Side-chain edits in a minibinder against a CYTH domain-containing protein

The target was a CYTH domain-containing protein from Bilateria, possibly a single domain of it.

Target sequence: MLRNVEIKAKVRNLDDIVSRAKKLSKSEGTWIKQDDVFFRVPQGRLKLRTFEDRTAELIFYDRPEGDGPKLSEYEKYTFPDGSKITSILTHALGVKGYVKKDRQLFMVGQTRVHIDHVEDLGNFMELEVST

Starting binder sequence: ETKLEMYASSGYSFTYEGKSDKEIAKKIIKVLKKWRKKSKDKDEKKALKLIIKTLHLPFDIKDDQ

Folding the sequences together gives this model.
């Protein structure tokens, strides 16, 4: 069981946030394409995240709505190629929806700073600390 | 369920309006500080402290009351 505290916020001035993230991390950041497919499940959330190199991560988490920032507990399994597991889960469970994004990752100490360009939703900043 | 809800489902999401991202960051920090104070989970409190610190640094936000 992996544990995570994360927040997401919509950003207005993308260039300014990116410039600040580069300065803090002393890096140009790492670009990551993430194609998430969410499946219909009776409990929690189940998604398959596919990367540009065709590797995939099957991720389960259960985050009921509640007060305040929530500690996210999740389970993850990595596949060298996600196409077969995607097909199996699509047929077995059905697809609830998709989230596609281009992510720029910056490491600031223990904090992961993500600048996400989310297809059809706009630009977001996510701050994440694993515990 | 909307795409925004699916995107936000793995984290706590804020949508604030302000004239600048610094102003938005200040609003977020205020909410995170209140939630850190109320949290009874030591790992959550530690993570929130780190996230708040990360937001302070890029925007030169003064940590005062």
């Amino acid at each position: 069981m992996l544990r995570n505290v994360e927040i997401k916020a919509k950003v207005r001035n993308l260039d300014d946030i990116v410039s600040r993230a580069k300065k803090l991390s002393k890096s140009e950041g790492t670009w990551i394409k993430q194609d998430d497919v969410f499946f219909r499940v009776p409990q929690g959330r189940l998604k398959l995240r596919t990367f540009e190199d065709r590797t995939a991560e099957l991720i389960f988490y259960d985050r009921p709505e509640g007060d305040g920032p929530k500690l996210s507990e999740y389970e993850k399994y990595t596949f060298p190629d996600g196409s077969k597991i995607t097909s199996i889960l699509t047929h077995a469970l059905g697809v609830k929806g998709y989230v596609k994004k281009d992510r720029q990752l910056f490491m600031v100490g223990q904090t992961r700073v993500h600048i996400d360009h989310v297809e059809d939703l706009g630009n977001f900043m996510e701050l994440e600390v694993s515990t | 369920e909307t795409k925004l809800e699916m995107y936000a489902s793995s984290g706590y999401s804020f949508t604030y309006e302000g004239k600048s991202d610094k102003e938005i960051a200040k609003k977020i920090i205020k909410v995170l500080k209140k939630w850190r104070k109320k949290s009874k989970d030591k790992d959550e409190k530690k993570a929130l402290k780190l996230i708040i610190k990360t937001l302070h640094l890029p925007f030169d936000i003064k940590d005062d009351q």

All structures and changes in binding described here were computed from modelled interfaces, not measured.

The first candidate carried p.Ala8Trp in the binder's first helix, where alanine only grazed target Lys8. It was a poorer predicted binder than the starting sequence, which remained the working design. The variant could not be placed reliably on the target, perhaps because a bulky indole ring did not fit where a methyl group had.

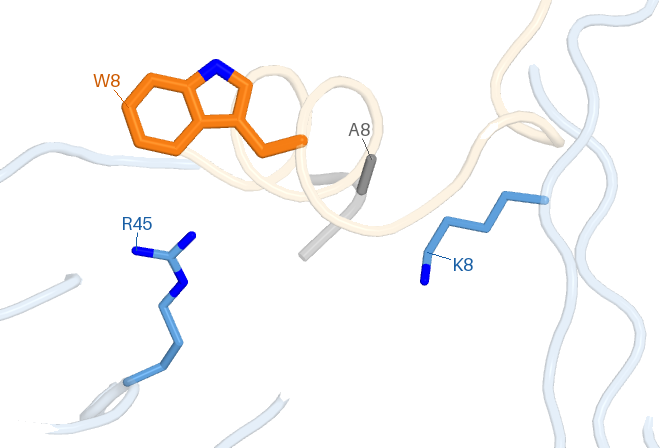
The p.Ala8Trp variant laid onto the earlier pose near target Lys8 and Arg45, with the old side chain gray, the new one orange and target residues blue. Each close-up shows one of several predicted models, with close polar atoms joined by dashes; the text follows the consensus of the predictions, so the two can differ.

In the third helix, p.Ile51Met replaced an isoleucine resting against target Val5, Leu127 and Val129. Predicted binding was essentially unchanged, and the edit was not kept. Methionine held those contacts and also reached target Glu128, suggesting that this nonpolar strand surface accepted either hydrophobic shape.

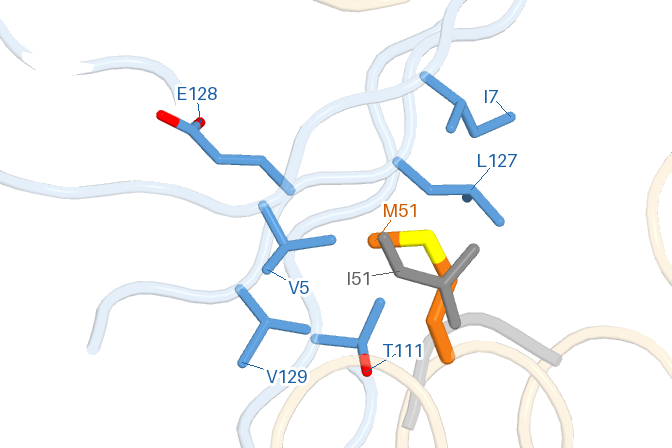
The p.Ile51Met edit with target Val5, Leu127, Glu128 and Val129.

The edit p.Ile51Lys put an amine on the same valine and leucine patch. The result was a poorer predicted binder, so isoleucine stayed. No dependable pose emerged. Since the similarly flexible methionine had been tolerated, the likely cost was stripping water from a charged group to bury it among hydrocarbons.

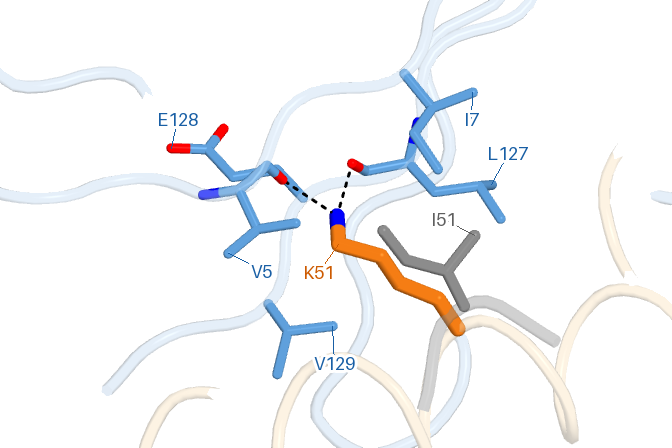
The p.Ile51Lys edit with target Val5, Ile7, Leu127 and Val129.

In the loop after the first helix, p.Gly11Trp changed a glycine that lay just within reach of target Glu6, Lys8 and Arg63. The candidate was predicted to bind about as well as the working design and was set aside. Tryptophan lay against target Glu6 and Ser72, while binder Lys3 traded its salt bridge with target Asp120 for a hydrogen bond to the target backbone. There seemed to be room for a ring, but little net reward.

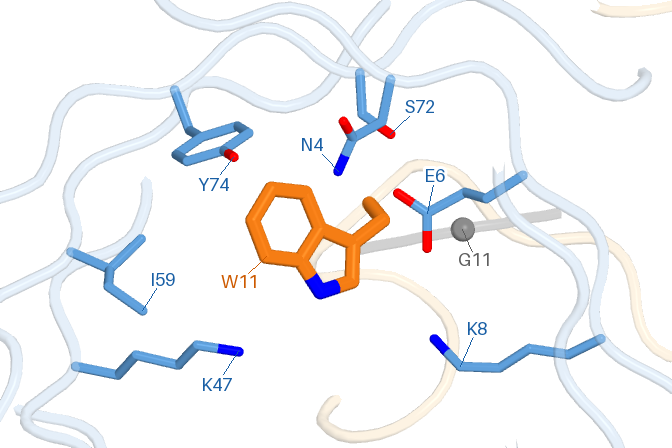
The p.Gly11Trp edit with target Glu6, Lys8 and Ser72.

Next came p.Thr54Leu in the third helix, where threonine touched target Val108, Thr111 and Leu127 and hydrogen-bonded to Thr111. This made a poorer predicted binder and was dropped. With no trustworthy pose, the reason was uncertain, but leucine was larger and lacked a hydroxyl, so it may have both crowded the site and left the target threonine without its partner.

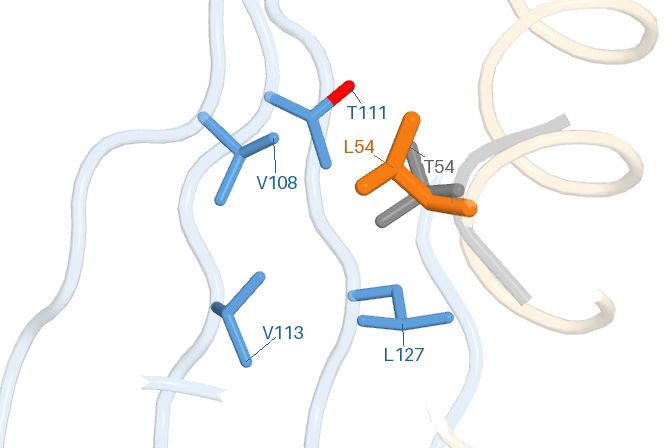
The p.Thr54Leu edit with target Val108, Thr111, Val113 and Leu127.

Another candidate combined p.Lys3Tyr and p.Pro58Asp. In the first helix, Lys3 had formed a salt bridge with target Asp120 and touched Leu121; in the third, Pro58 had met target Arg20 and Leu24, with a backbone hydrogen bond to Arg20. The pair gave a far poorer predicted binder and was discarded. Its placement was too uncertain to supply contacts. A carboxylate beside nonpolar target Leu24 was a plausible liability, as was the loss of the lysine's charge, but the effects could not be separated.

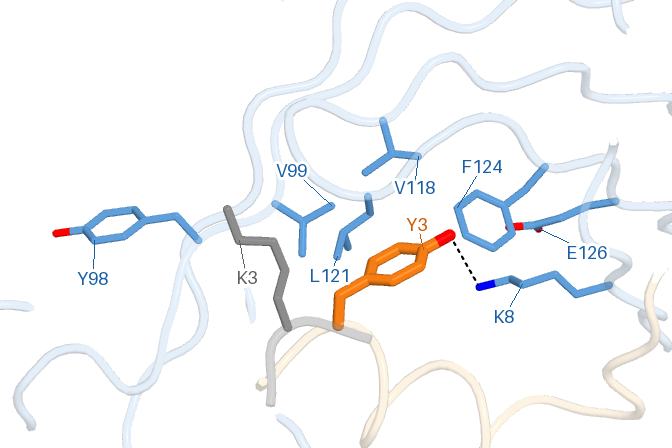
The p.Lys3Tyr edit with target Tyr98, Val99, Leu121 and Phe124.

The edits p.Met6Leu and p.Ile24Phe were also made together. Met6, in the first helix, had contacted target Phe38, Lys96 and Gly97, while Ile24, in the second, had leaned on target Arg12. This candidate was a far better predicted binder and became the working design. Leu6 stayed against target Phe38 and Gly97, Phe24 met target Ala9, and binder Tyr16 gained contact with target Arg12. Leucine may have cost less flexibility on binding, and the phenyl ring may have filled space more fully, but neither edit could be credited alone.

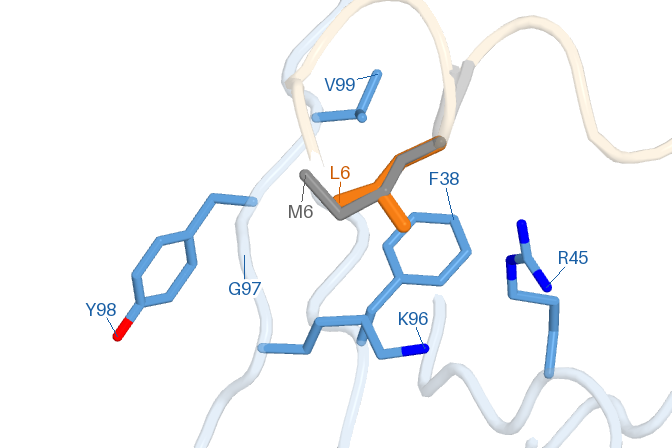
The p.Met6Leu edit with target Phe38, Lys96 and Gly97.

Back in the binder's loop, p.Phe14Leu altered a residue whose ring covered target Ile7 and whose backbone hydrogen-bonded to that of target Lys8. A poorer predicted binder resulted, and phenylalanine was retained. Leucine kept the backbone bond and added one to target Lys10, but no longer touched Ile7, and binder Tyr16 left target Arg12. Backbone pairing apparently could not make up for the ring's packing.

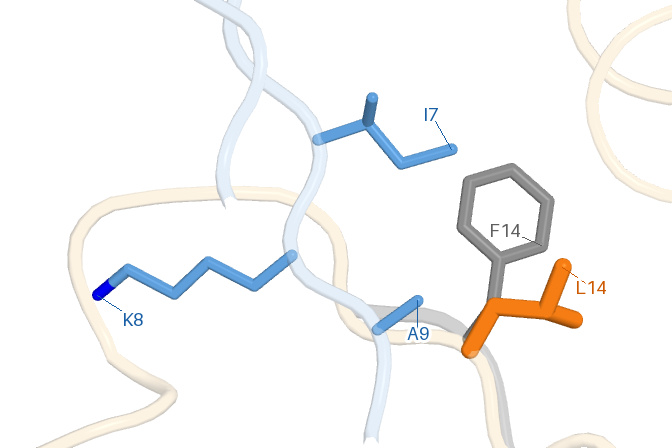
The p.Phe14Leu edit with target Ile7, Lys8 and Ala9.

One position earlier, p.Ser13Met replaced a serine in only marginal contact with target Lys8. The candidate was a better predicted binder, and the edit joined the working design. Methionine lay against target Lys8 and Phe124. Its long nonpolar chain probably covered the lysine's hydrocarbon stem and reached an aromatic ring too distant for serine.

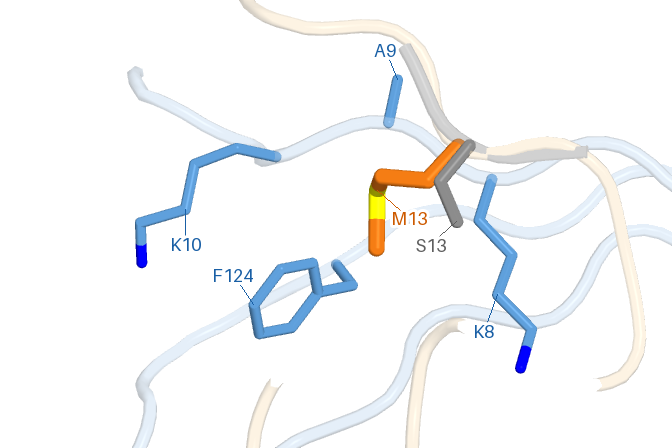
The p.Ser13Met edit with target Lys8, Ala9, Lys10 and Phe124.

With p.Met13Glu, that methionine between target Lys8 and Phe124 gave way to an acid of similar length. This was a poorer predicted binder, so Met13 remained. Glutamate scarcely reached either residue. Although a nearby lysine might have seemed to invite a negative charge, serine, methionine and glutamate together suggested that nonpolar coverage mattered more here.

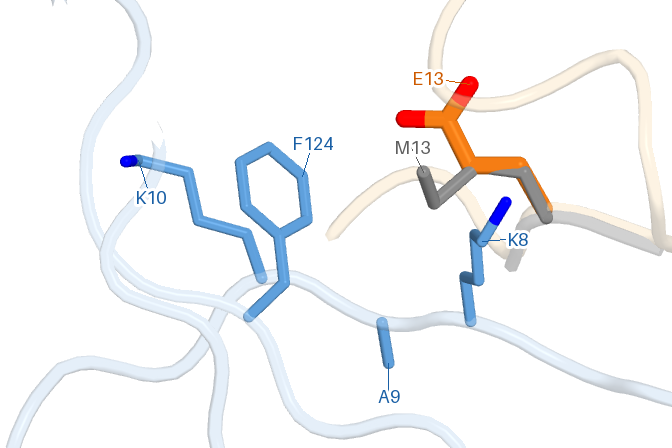
The p.Met13Glu edit with target Lys8, Ala9, Lys10 and Phe124.

The third helix then received p.Glu44Tyr and p.Phe59Ile. Glu44 had touched target Leu71 and hydrogen-bonded to its backbone, and Phe59 had rested on target Ile17. The prediction hardly moved, and neither edit was kept. Tyr44 spread over target Val5, Pro69, Lys70 and Leu71 and hydrogen-bonded to the Pro69 backbone, whereas Ile59 found no consistent partner. A gain at one end of the helix may have offset a loss at the other, or both edits may have mattered little.

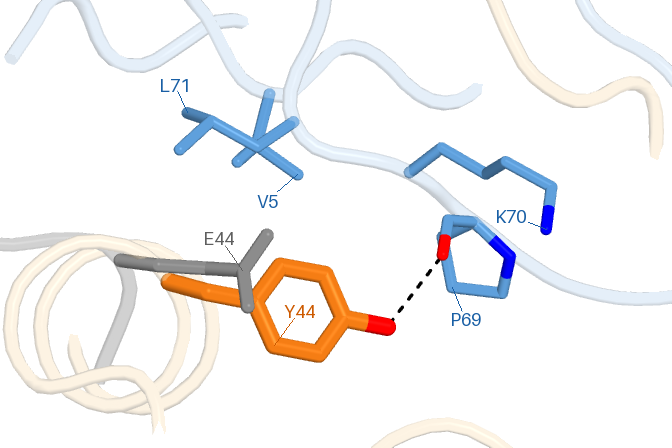
The p.Glu44Tyr edit with target Val5, Pro69, Lys70 and Leu71.

In the loop, p.Gly11Tyr was paired with p.Met13Tyr. The glycine's backbone had by now been hydrogen-bonding to target Arg63, and the methionine had covered target Lys8 and Phe124. Together the edits made a far poorer predicted binder and were rejected. Tyr11 met target Glu6, Lys8 and Glu126, hydrogen-bonding to the last, and Tyr13 met target Lys8, Ala9 and Phe124. However, binder Ser10 lost its hydrogen bonds to target Glu6 and Lys8. The rings may have disturbed the loop's seating, though the earlier tolerance of tryptophan argued against blaming bulk at position 11 alone.

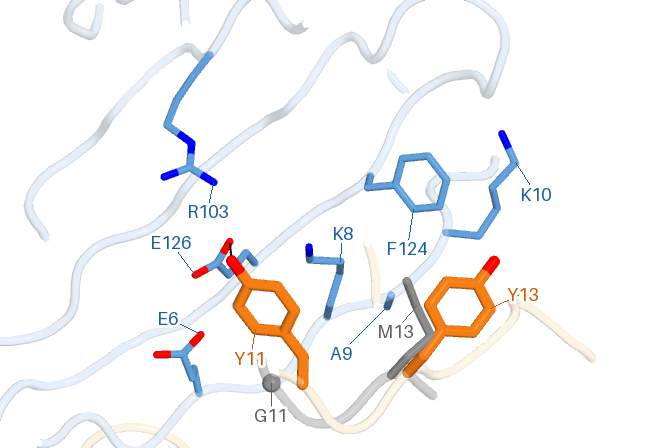
The p.Gly11Tyr and p.Met13Tyr edits with target Glu6, Lys8, Ala9, Phe124 and Glu126.

The edit p.Leu6Ile moved the branch point of a side chain then touching target Phe38, Lys96 and Gly97. It yielded a comparable predicted binder, and leucine stayed. Isoleucine lost target Gly97 but held Phe38 and Lys96, so a medium aliphatic residue of either shape appeared sufficient.

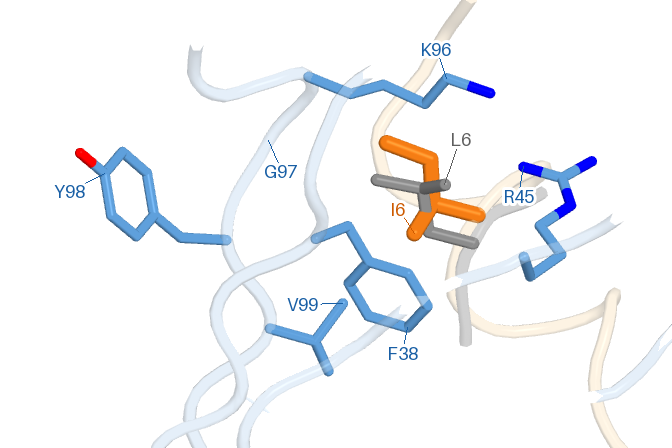
The p.Leu6Ile edit with target Phe38, Lys96 and Gly97.

Nearby, p.Lys3Leu removed a lysine that lay against target Asp120 and Leu121 and hydrogen-bonded to the backbone of target Tyr98. Predicted binding stayed level, leaving the working design as it was. Leucine contacted target Val99, Asp120 and Leu121. Nonpolar packing seemed able to stand in for the amine, which made loss of charge a less likely explanation for the earlier result with p.Lys3Tyr and p.Pro58Asp.

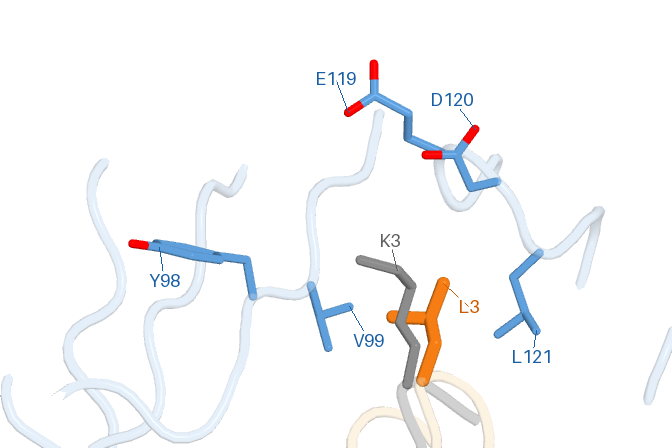
The p.Lys3Leu edit with target Tyr98, Val99, Asp120 and Leu121.

A further first-helix candidate joined p.Leu6Tyr with p.Ser9Arg. Leu6 had sat against target Phe38, Lys96 and Gly97, and Ser9 against target Arg45 and Tyr61, hydrogen-bonding to the latter. It proved a poorer predicted binder and was not carried forward. Tyr6 touched target Phe38, Arg45 and Lys96. Arg9 formed a salt bridge with target Glu65 but also came close to the positive target Arg45, and binder Tyr7 lost its hydrogen bond to target Asp116. Charge repulsion, added bulk or both could have outweighed the new bridge.

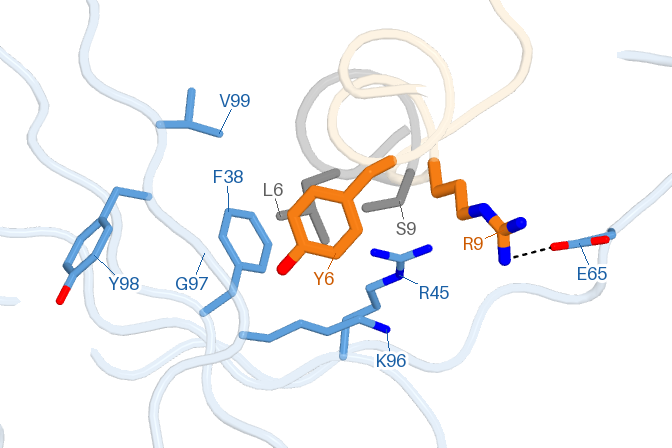
The p.Leu6Tyr and p.Ser9Arg edits with target Phe38, Arg45, Glu65 and Lys96.

Two conservative edits, p.Tyr7Phe and p.Asp43Glu, came next. Tyr7, in the first helix, had nestled among target Lys8, Val99, Lys101, Asp116, Val118 and Phe124, hydrogen-bonding to Asp116; Asp43, in the third, had touched target Thr131. The candidate was neither a better nor a poorer predicted binder and was passed over. Phe7 lost target Asp116 and Lys101 but kept the nonpolar neighbours and added Leu121, while Glu43 only brushed target Thr131. The ring at position 7 probably mattered more than its hydroxyl, although that edit was not tested alone.

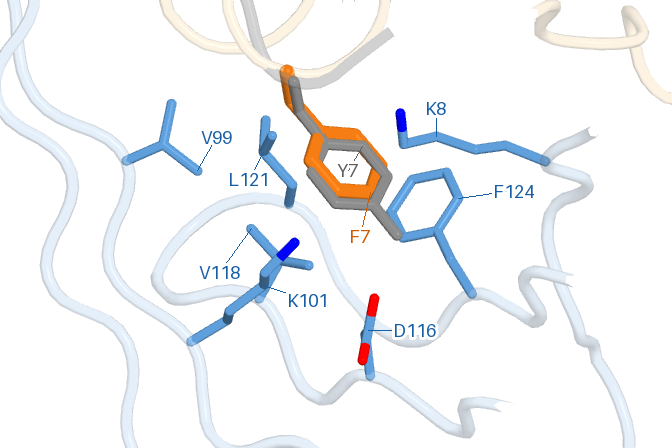
The p.Tyr7Phe edit with target Lys8, Val99, Asp116, Val118 and Phe124.

Near the end of the third helix, p.Pro58Leu replaced the proline that touched target Arg20 and Leu24 and made a backbone hydrogen bond to Arg20. This produced a far better predicted binder, which became the working design. Leucine reached Ile17, Ala21 and Leu24 on a target helix as well as Val113 and Leu127 on the target's strands. It probably filled a hydrophobic cleft that proline had only bordered, and it may also have suited the binder's helix better. Such a cleft would also have been an unfavourable home for the aspartate tried earlier.

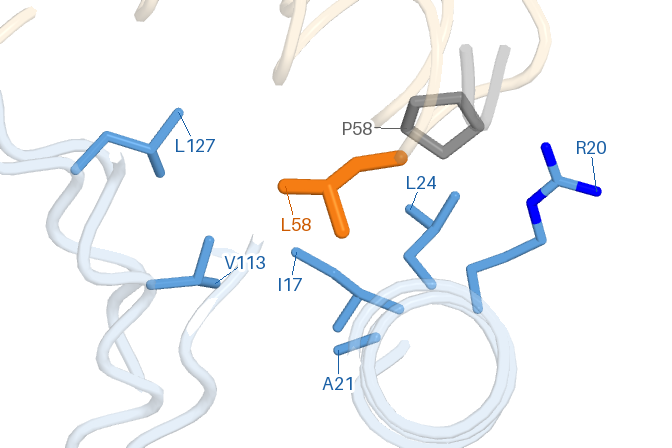
The p.Pro58Leu edit with target Ile17, Arg20, Ala21, Leu24, Val113 and Leu127.

At the start of the binder's loop, p.Ser10Asn enlarged a serine that hydrogen-bonded to target Glu6 and Lys8 and touched target Tyr61. The candidate was a far poorer predicted binder, and serine was kept. The binder shifted on the target: Asn10 paired its backbone with those of target Asn4 and Glu6, and binder Glu1 lost its salt bridges to target Arg45 and Lys96. The longer amide may have been unable to reproduce the hydroxyl's geometry in a tight polar site.

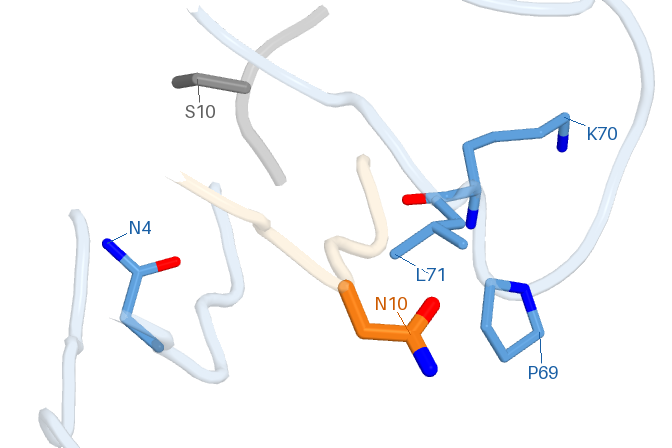
The p.Ser10Asn edit, with the old binder laid onto the new pose, near target Asn4, Pro69, Lys70 and Leu71.

The best design overall carried p.Met6Leu, p.Ser13Met, p.Ile24Phe and p.Pro58Leu. It was a far better predicted binder than the start, with a confidently modelled interface.

Final binder sequence: ETKLELYASSGYMFTYEGKSDKEFAKKIIKVLKKWRKKSKDKDEKKALKLIIKTLHLLFDIKDDQ

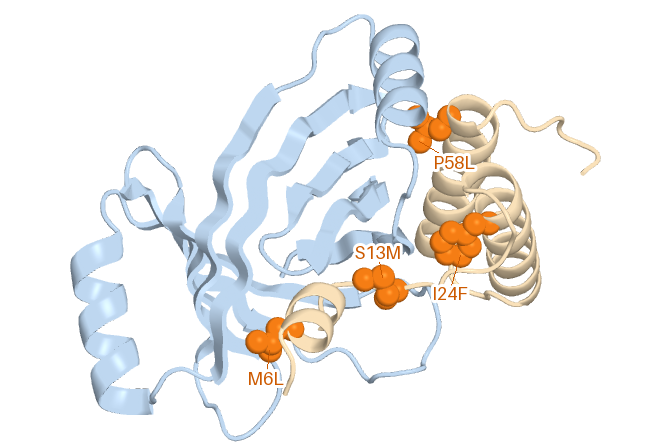
The whole final complex, with the target pale blue, the binder pale orange and side chains that differ from the start as orange spheres.

Against this target, the predictions favored hydrophobic side chains sized to the surface beneath them. In the binder's third helix, that meant leucine at 58 for the cleft between the target's helix and strands, and isoleucine or methionine at 51, with the small, hydrogen-bonding Thr54 between them. The first helix was served by an aliphatic residue at 6 and an aromatic ring at 7, while position 3 accepted lysine or leucine. Binder Phe24 was supported only in combination with Leu6.

In the binder's loop, the predictions favored keeping the backbones of Tyr12 and Phe14 paired with the target strand, with Ser10 bonded to target Glu6 and Lys8, Met13 against target Lys8 and Phe124, and the Phe14 ring over target Ile7. They disfavored lysine at binder position 51, glutamate at 13, leucine at 14, and the larger residues tried at 8, 10 and 54. Aspartate at 58, arginine at 9 and tyrosines at 3, 6, 11 and 13 were less certain liabilities, having appeared only in paired edits.